The target was a GFA family protein from Pseudomonadota, possibly a single domain of it, with the sequence: MSQTPSSQTSTSHSLSGHCLCGKVGLKSTSGALHAEACHCGMCRKWSGGPYLSVAAGTEVSFTGEENISRFSSSEWGERGFCKHCGSHLFYFLKPTGQYMVAAGLLDQESQLEMDQQIFIDKKPAYYAFSNNTENLTEEEVFAKFAP

The starting binder was a nanobody, numbered here sequentially along its chain rather than by an antibody scheme: EVQLQASGGGLVQAGGSLRLSCAASGRTSIIALYAWFRQAPGKEREFVTAILSPRDWTSYTDSVKGRFTISRDNAKNTVYLEMNSLKPEDTAVYYCATASRFMPFFLGREKFYNYWGQGTQVTVSS

The two are predicted to dock like this:
Amino acid sequence: MSQTPSSQTSTSHSLSGHCLCGKVGLKSTSGALHAEACHCGMCRKWSGGPYLSVAAGTEVSFTGEENISRFSSSEWGERGFCKHCGSHLFYFLKPTGQYMVAAGLLDQESQLEMDQQIFIDKKPAYYAFSNNTENLTEEEVFAKFAP
Amino acid sequence: EVQLQASGGGLVQAGGSLRLSCAASGRTSIIALYAWFRQAPGKEREFVTAILSPRDWTSYTDSVKGRFTISRDNAKNTVYLEMNSLKPEDTAVYYCATASRFMPFFLGREKFYNYWGQGTQVTVSS
Repeated sequence: MSQTPSSQTSTSHSLSGHCLCGKVGLKSTSGALHAEACHCGMCRKWSGGPYLSVAAGTEVSFTGEENISRFSSSEWGERGFCKHCGSHLFYFLKPTGQYMVAAGLLDQESQLEMDQQIFIDKKPAYYAFSNNTENLTEEEVFAKFAP
Repeated sequence: EVQLQASGGGLVQAGGSLRLSCAASGRTSIIALYAWFRQAPGKEREFVTAILSPRDWTSYTDSVKGRFTISRDNAKNTVYLEMNSLKPEDTAVYYCATASRFMPFFLGREKFYNYWGQGTQVTVSS
């Protein structure tokens, strides 16, 4: 899961959204309008497909927070979902406090541009996106962020 | 450039304890992550533990959880590895390393780390 900023100066945007049943809402003022798809096995098992997410920064506020269930999927990662409707809400990077929120929750969904797919080497053959994206294998992700 | 000095190794009987030190000097402000790796005879170097800087988030490989503790002294730019309940399979040369970025998927990859210290030998006898 990449937490390195894109190669350009980021523009912060307001993001807002809610789960399917409406019991959990979220807002961020430091989000991006870029979606990324993660094809790794953990994301696919959790999401039922690639995890499509948007970086929402570290300052995310929630309404209905008591309705969020959290699952520590790794020592560094936590996945949040609504306990009532099951909507996947975010992947949370515990060491840095970074949220990757589910793209489908967002009121700004029509403004999103999917520009990156990661772990493309782990993607099963039965689906593909036709979007023009930067497609990175695990090794290419590493090479992009290695010293 | 960062220079790392690892020390504190030695010979100890199984069940014993050791404390390793890794002192950093030079451009220590660029350090985001300190890690310990180890290399047993005839094996590849493997990840043991890491600590985030300046936050104190830590990670441990499964075989050392509950027995090893990493800590950091910011005033001295030094990280420590407290090793308790040592086992013969902990015998290895221990290396400290630093990275200028935090990428949790890559904690176990040697090439992720910019700077490496000299190893310090830990030998655990039965």

The site had two parts. The target's Glu75, Trp76, Pro95 and Thr96 lay in loops beside the strand residue Leu93, and met the binder's CDR2 and part of CDR3. The target's helical residues Glu138, Glu139, Val141, Phe142 and Phe145 faced CDR3. All structures and binding effects described here were computed, and none was measured.

## Trial 1: Positions 105 and 106

Introducing Phe105 to Arg and Phe106 to Lys in CDR3 was predicted to lower binding sharply. Phe105 had rested against the target's Met1, Trp76 and Phe119, and Phe106 against its Val141 and Phe142. The variant could not be placed reliably, plausibly because charged side chains suited these nonpolar surfaces poorly, although neither substitution could be blamed individually.

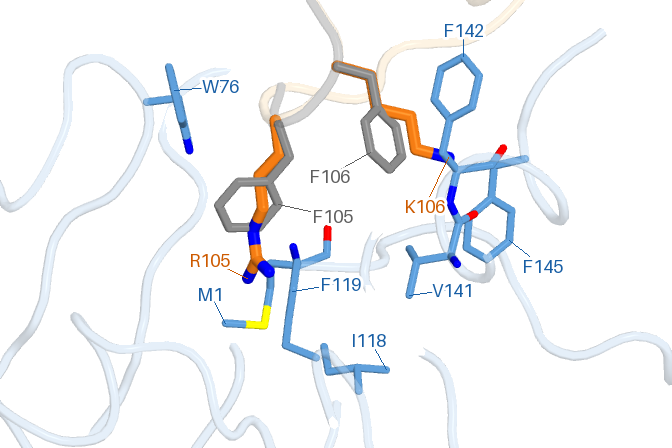
Phe105 to Arg and Phe106 to Lys, overlaid on the earlier pose near the target's Trp76, Phe119 and Phe142, with old side chains gray, new ones orange and target residues blue. Each close-up shows one of several predicted models, with close polar atoms joined by dashes; the text follows the consensus of the predictions, so the two can differ.

## Trial 2: Positions 103 and 114

The variant carrying Met103 to Val and Asn114 to Leu roughly kept the predicted strength of the running best, still the starting design. Val103 touched the target's Phe145 and Leu114 its Pro147, as their predecessors had, suggesting some latitude at both positions. Neither was retained.

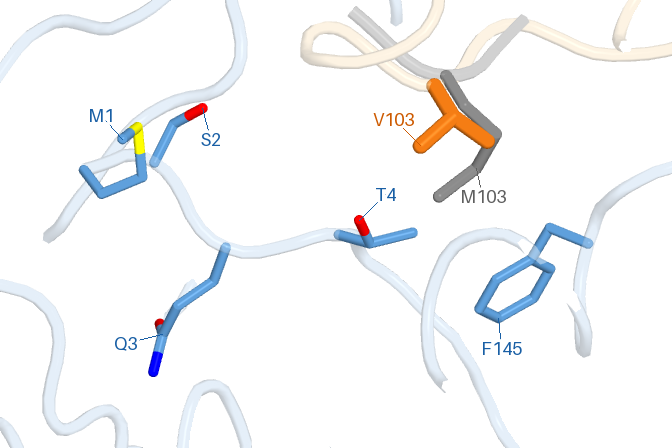
Met103 to Val, with the target's Thr4 and Phe145.

## Trial 3: Positions 30, 100, 102 and 103

For Ile30 to Thr, Ser100 to Arg, Phe102 to Val and Met103 to Pro, the predicted result was a severe deterioration in binding. Ile30, in CDR1, and Ser100 had made no stable contact, whereas Phe102 had lain against the target's Pro95 and Thr96, and Met103 against its Phe145. No dependable complex emerged. Proline may have distorted CDR3, but the substitutions could not be separated.

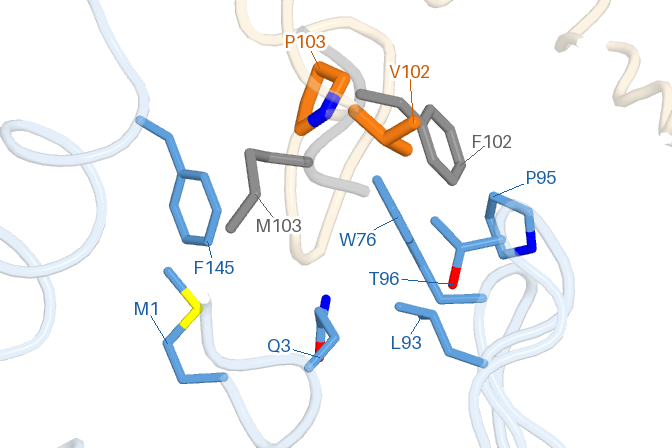
Phe102 to Val and Met103 to Pro, with the target's Pro95, Thr96 and Phe145.

## Trial 4: Position 106

Introducing Phe106 to Arg alone was expected to reduce binding greatly. The ring had packed against the target's Val141 and Phe142, and without it the binding mode became uncertain. Together with trial 1, this suggested that the patch needed a hydrophobic partner, despite the glutamates nearby.

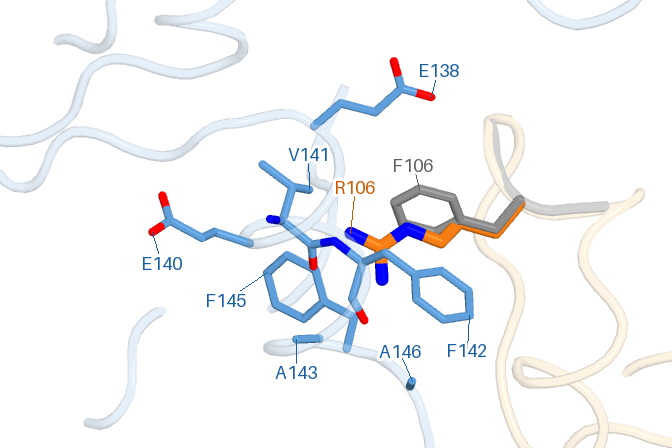
Phe106 to Arg, overlaid on the earlier pose near the target's Glu138, Val141 and Phe142.

## Trial 5: Positions 52 and 101

With Leu52 to Val in CDR2 and Arg101 to Asn in CDR3, the modelled interaction gained considerable strength over the running best. Val52 preserved the contact with the target's Pro95. Arg101 had only grazed the target's Lys144 and Phe145, whereas Asn101 packed against Phe145 and hydrogen-bonded to its backbone. The binder's Arg55, Phe102 and Met103 also reached the target's Gly97, Leu93 and Thr4, respectively.

A short amide anchoring the loop, with one less positive charge near Lys144, offered a plausible explanation, though neither substitution was tested alone. Both were carried forward.

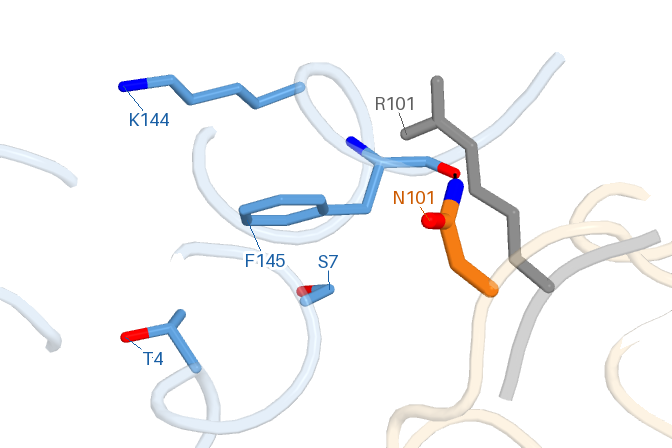
Arg101 to Asn, with the target's Lys144 and Phe145.

## Trial 6: Position 102

The prediction for Phe102 to Val was that binding improved. Valine kept the contact with the target's Thr96 but gave up Leu93 and Pro95, and the binder's Phe112 lost the target's Phe145. In exchange, the binder's Trp57, Pro104 and Phe106 gained the target's Lys94, Pro95 and Glu138, respectively. The smaller side chain may have let its neighbours settle closer, and it seemed unlikely to have caused the loss in trial 3 by itself. Val102 joined the running best.

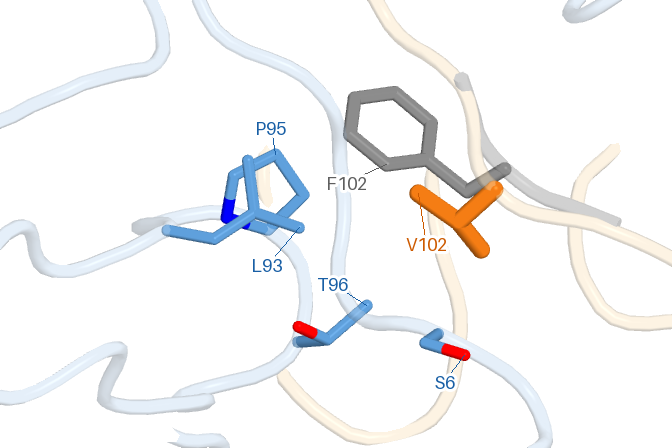
Phe102 to Val, with the target's Leu93, Pro95 and Thr96.

## Trial 7: Position 103

Introducing Met103 to Arg was predicted to weaken binding markedly. Methionine had packed against the target's Phe145, and the variant had no well-defined position on the target. Arginine can lie against an aromatic ring, so the contacts did not explain the loss in this sequence. Met103 stayed.

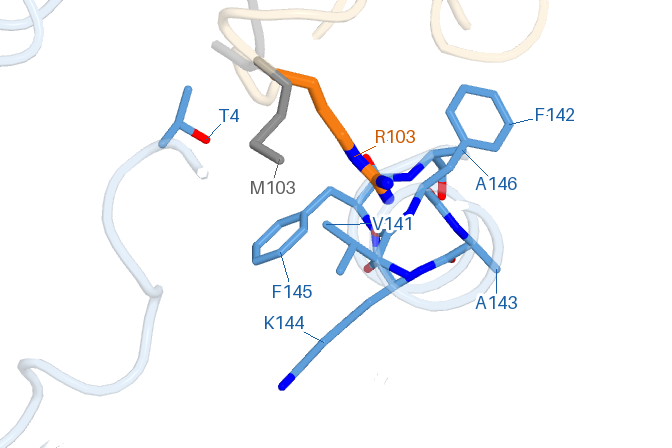
Met103 to Arg, overlaid on the earlier pose near the target's Lys144 and Phe145.

## Trial 8: Position 104

The Pro104 to Met variant lost much predicted strength against the running best. Proline had nestled among the target's Trp76, Leu93 and Pro95. Methionine no longer reached Leu93, and the binder's Phe105 lost the target's Met1. Since hydrophobicity alone did not suffice, proline's compact ring and restrained backbone probably mattered.

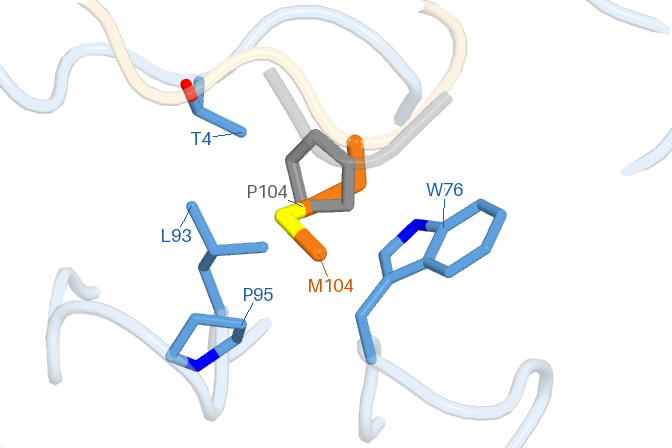
Pro104 to Met, with the target's Trp76, Leu93 and Pro95.

## Trial 9: Position 111

For Lys111 to Gly, computed binding held about steady. Lysine had leaned on the target's Phe142, while glycine merely brushed Phe142, Ala146 and Pro147. The binder's Phe112 regained the target's Phe145, perhaps compensating. The lysine appeared dispensable, but the running best was unchanged.

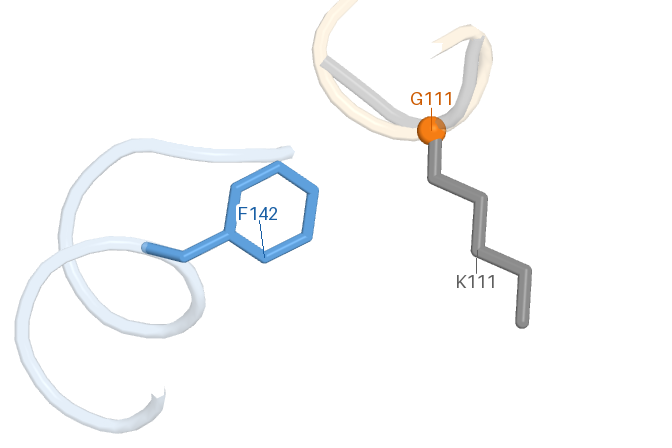
Lys111 to Gly, with the target's Phe142.

## Trial 10: Positions 103, 105, 107 and 111

Introducing Met103 to Arg, Phe105 to Glu, Leu107 to Met and Lys111 to Gly was predicted to raise binding. Arg103 maintained the contact with the target's Phe145. Phe105 had packed against the target's Met1, Trp76 and Glu138, whereas Glu105 only skimmed Trp76 and Phe119. Met107, unlike the leucine before it, packed against Trp76. Gly111 and Phe112 behaved as in trial 9.

Arg103 alone had been strongly unfavorable and Gly111 neutral, so the gain apparently involved positions 105 and 107 or the combination. Met107 may have taken over the covering of Trp76, and Glu105 may have offset the charge of Arg103. All four were carried forward.

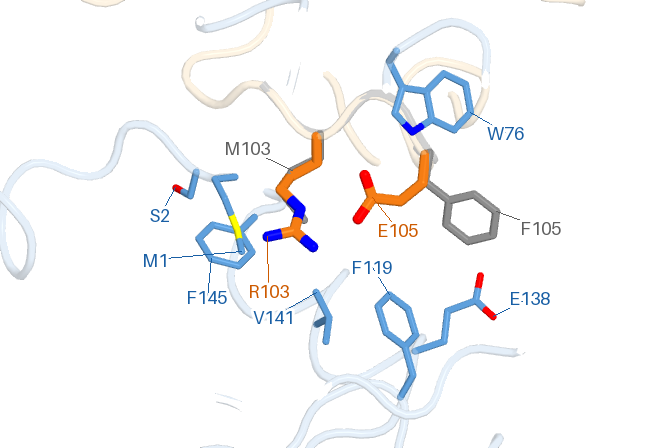
Met103 to Arg and Phe105 to Glu, with the target's Trp76, Phe119 and Phe145.

## Trial 11: Positions 105, 109, 111 and 114

With Glu105 to Asp, Arg109 to Tyr, Gly111 to Asp and Asn114 to Gly, the modelled interaction fell far below the running best. Arg109 had formed salt bridges with the target's Glu138 and Glu139 and packed against its Phe142. Asn114 had touched the target's Pro147, and the other two positions had made only glancing contact. No credible pose remained. Removing a positive charge and adding a negative one near an acidic helix was a possible cause, but was not isolated.

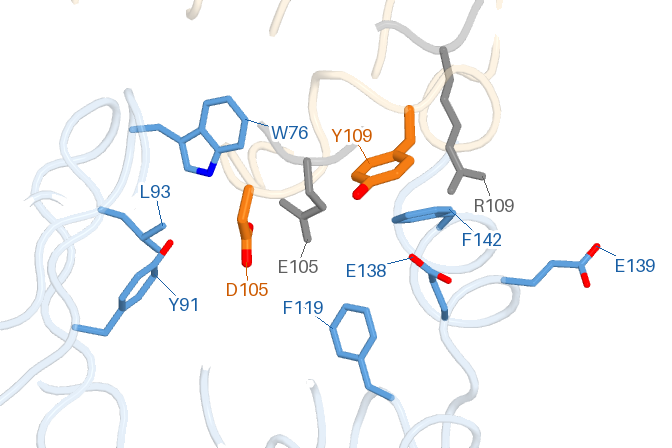
Glu105 to Asp and Arg109 to Tyr, with the target's Trp76, Glu138, Glu139 and Phe142.

## Trial 12: Positions 57, 101, 102 and 112

For Trp57 to His, Asn101 to Thr, Val102 to Trp and Phe112 to Asp, predicted binding deteriorated steeply. Trp57 had spanned the target's Glu75, Trp76, Lys94 and Pro95, and Phe112 its Phe142, Phe145 and Ala146. Asn101 had supplied the backbone hydrogen bond, and Val102 had touched the target's Thr96. The variant could not be positioned with confidence. Lost aromatic packing, an altered hydrogen bond or renewed bulk at 102 could each have contributed.

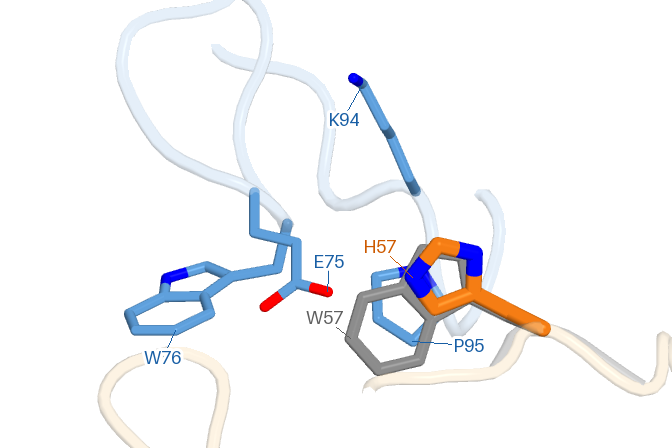
Trp57 to His, overlaid on the earlier pose near the target's Glu75, Trp76, Lys94 and Pro95.

## Trial 13: Positions 55, 103, 104 and 113

Introducing Arg55 to Leu, Arg103 to Ser, Pro104 to Ala and Tyr113 to Phe was expected to lower binding substantially. Arg55 had contacted the target's Thr96 and Arg103 its Phe145, while Tyr113 had scarcely reached its Pro147. No reliable arrangement was found. Removal of Pro104 from beside the target's Trp76, Leu93 and Pro95 was a reasonable suspect, given trial 8, but the other substitutions could not be excluded.

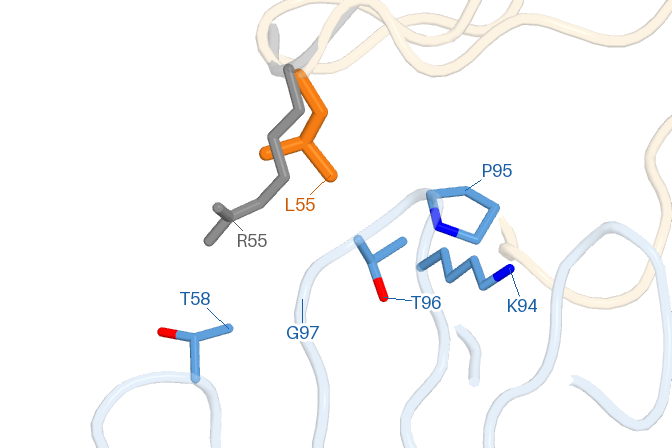
Arg55 to Leu, overlaid on the earlier pose near the target's Pro95, Thr96 and Gly97.

## Trial 14: Position 109

The Arg109 to Leu variant lost predicted strength against the running best. Leucine still packed against the target's Phe142 but could not form the salt bridges with Glu138 and Glu139. This suggested that the charge contributed beyond packing, consistent with trial 11. Arg109 was kept.

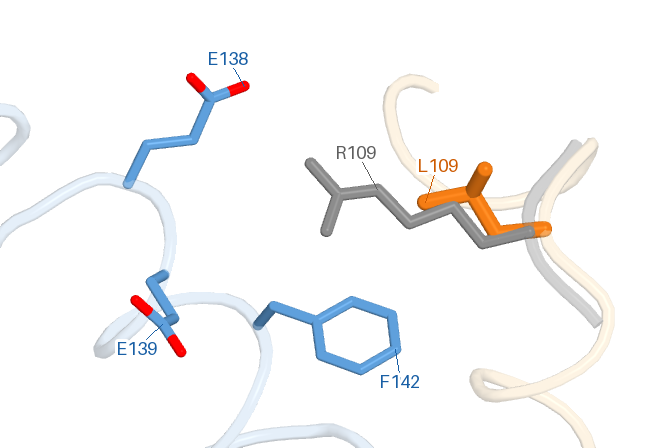
Arg109 to Leu, with the target's Glu138, Glu139 and Phe142.

## Trial 15: Position 103

For Arg103 to Tyr, predicted binding was essentially unchanged. Tyrosine retained the target's Phe145, added its Ser2, Gln3, Phe119 and Val141, and hydrogen-bonded to the Ser2 backbone. The binder's Glu105 also settled against the target's Trp76. The contacts did not explain why this broader interface brought no gain, and Arg103 remained.

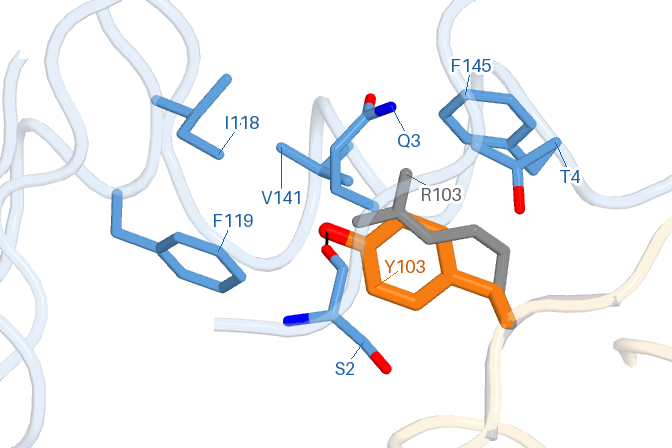
Arg103 to Tyr, with the target's Ser2, Phe119, Val141 and Phe145.

## The resulting design and its site

The best design overall came from trial 10 and carried Val52, Asn101, Val102, Arg103, Glu105, Met107 and Gly111. It had a confidently modelled interface and was predicted to bind far better than the starting nanobody.

Its sequence was: EVQLQASGGGLVQAGGSLRLSCAASGRTSIIALYAWFRQAPGKEREFVTAIVSPRDWTSYTDSVKGRFTISRDNAKNTVYLEMNSLKPEDTAVYYCATASNVRPEFMGREGFYNYWGQGTQVTVSS

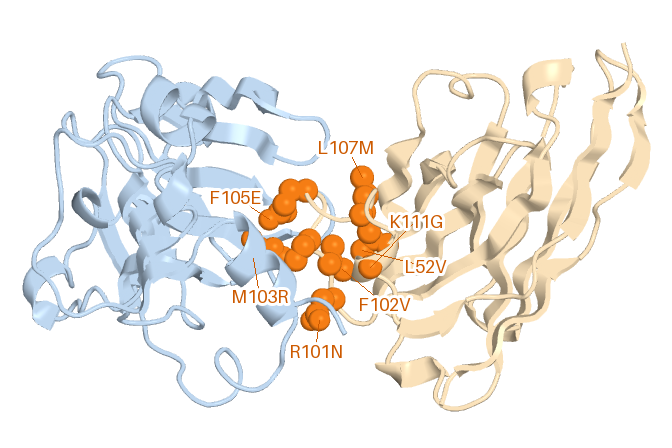
The whole final complex, with the target pale blue, the binder pale orange and side chains differing from the start as orange spheres.

At the target's helix, the predictions favored hydrophobic packing flanked by polar anchors. The binder's Phe106 and Phe112 covered the surface around the target's Phe142, Arg109 paired with its Glu138 and Glu139, and Asn101 bonded to its Phe145 backbone. At the target's Trp76 and Pro95, they favored rigid Pro104, with compact Val102 beside Thr96. Trp57 and Met107 added nonpolar cover, and Ser59 hydrogen-bonded to the target's Glu75, though these roles were not tested singly.

Positions 111 and 114 showed some tolerance, as did 103 and 105 depending on the surrounding sequence. The predictions argued against a positive charge at 106, replacing Pro104, removing the charge at 109, and assuming that a larger side chain or more contacts would strengthen binding.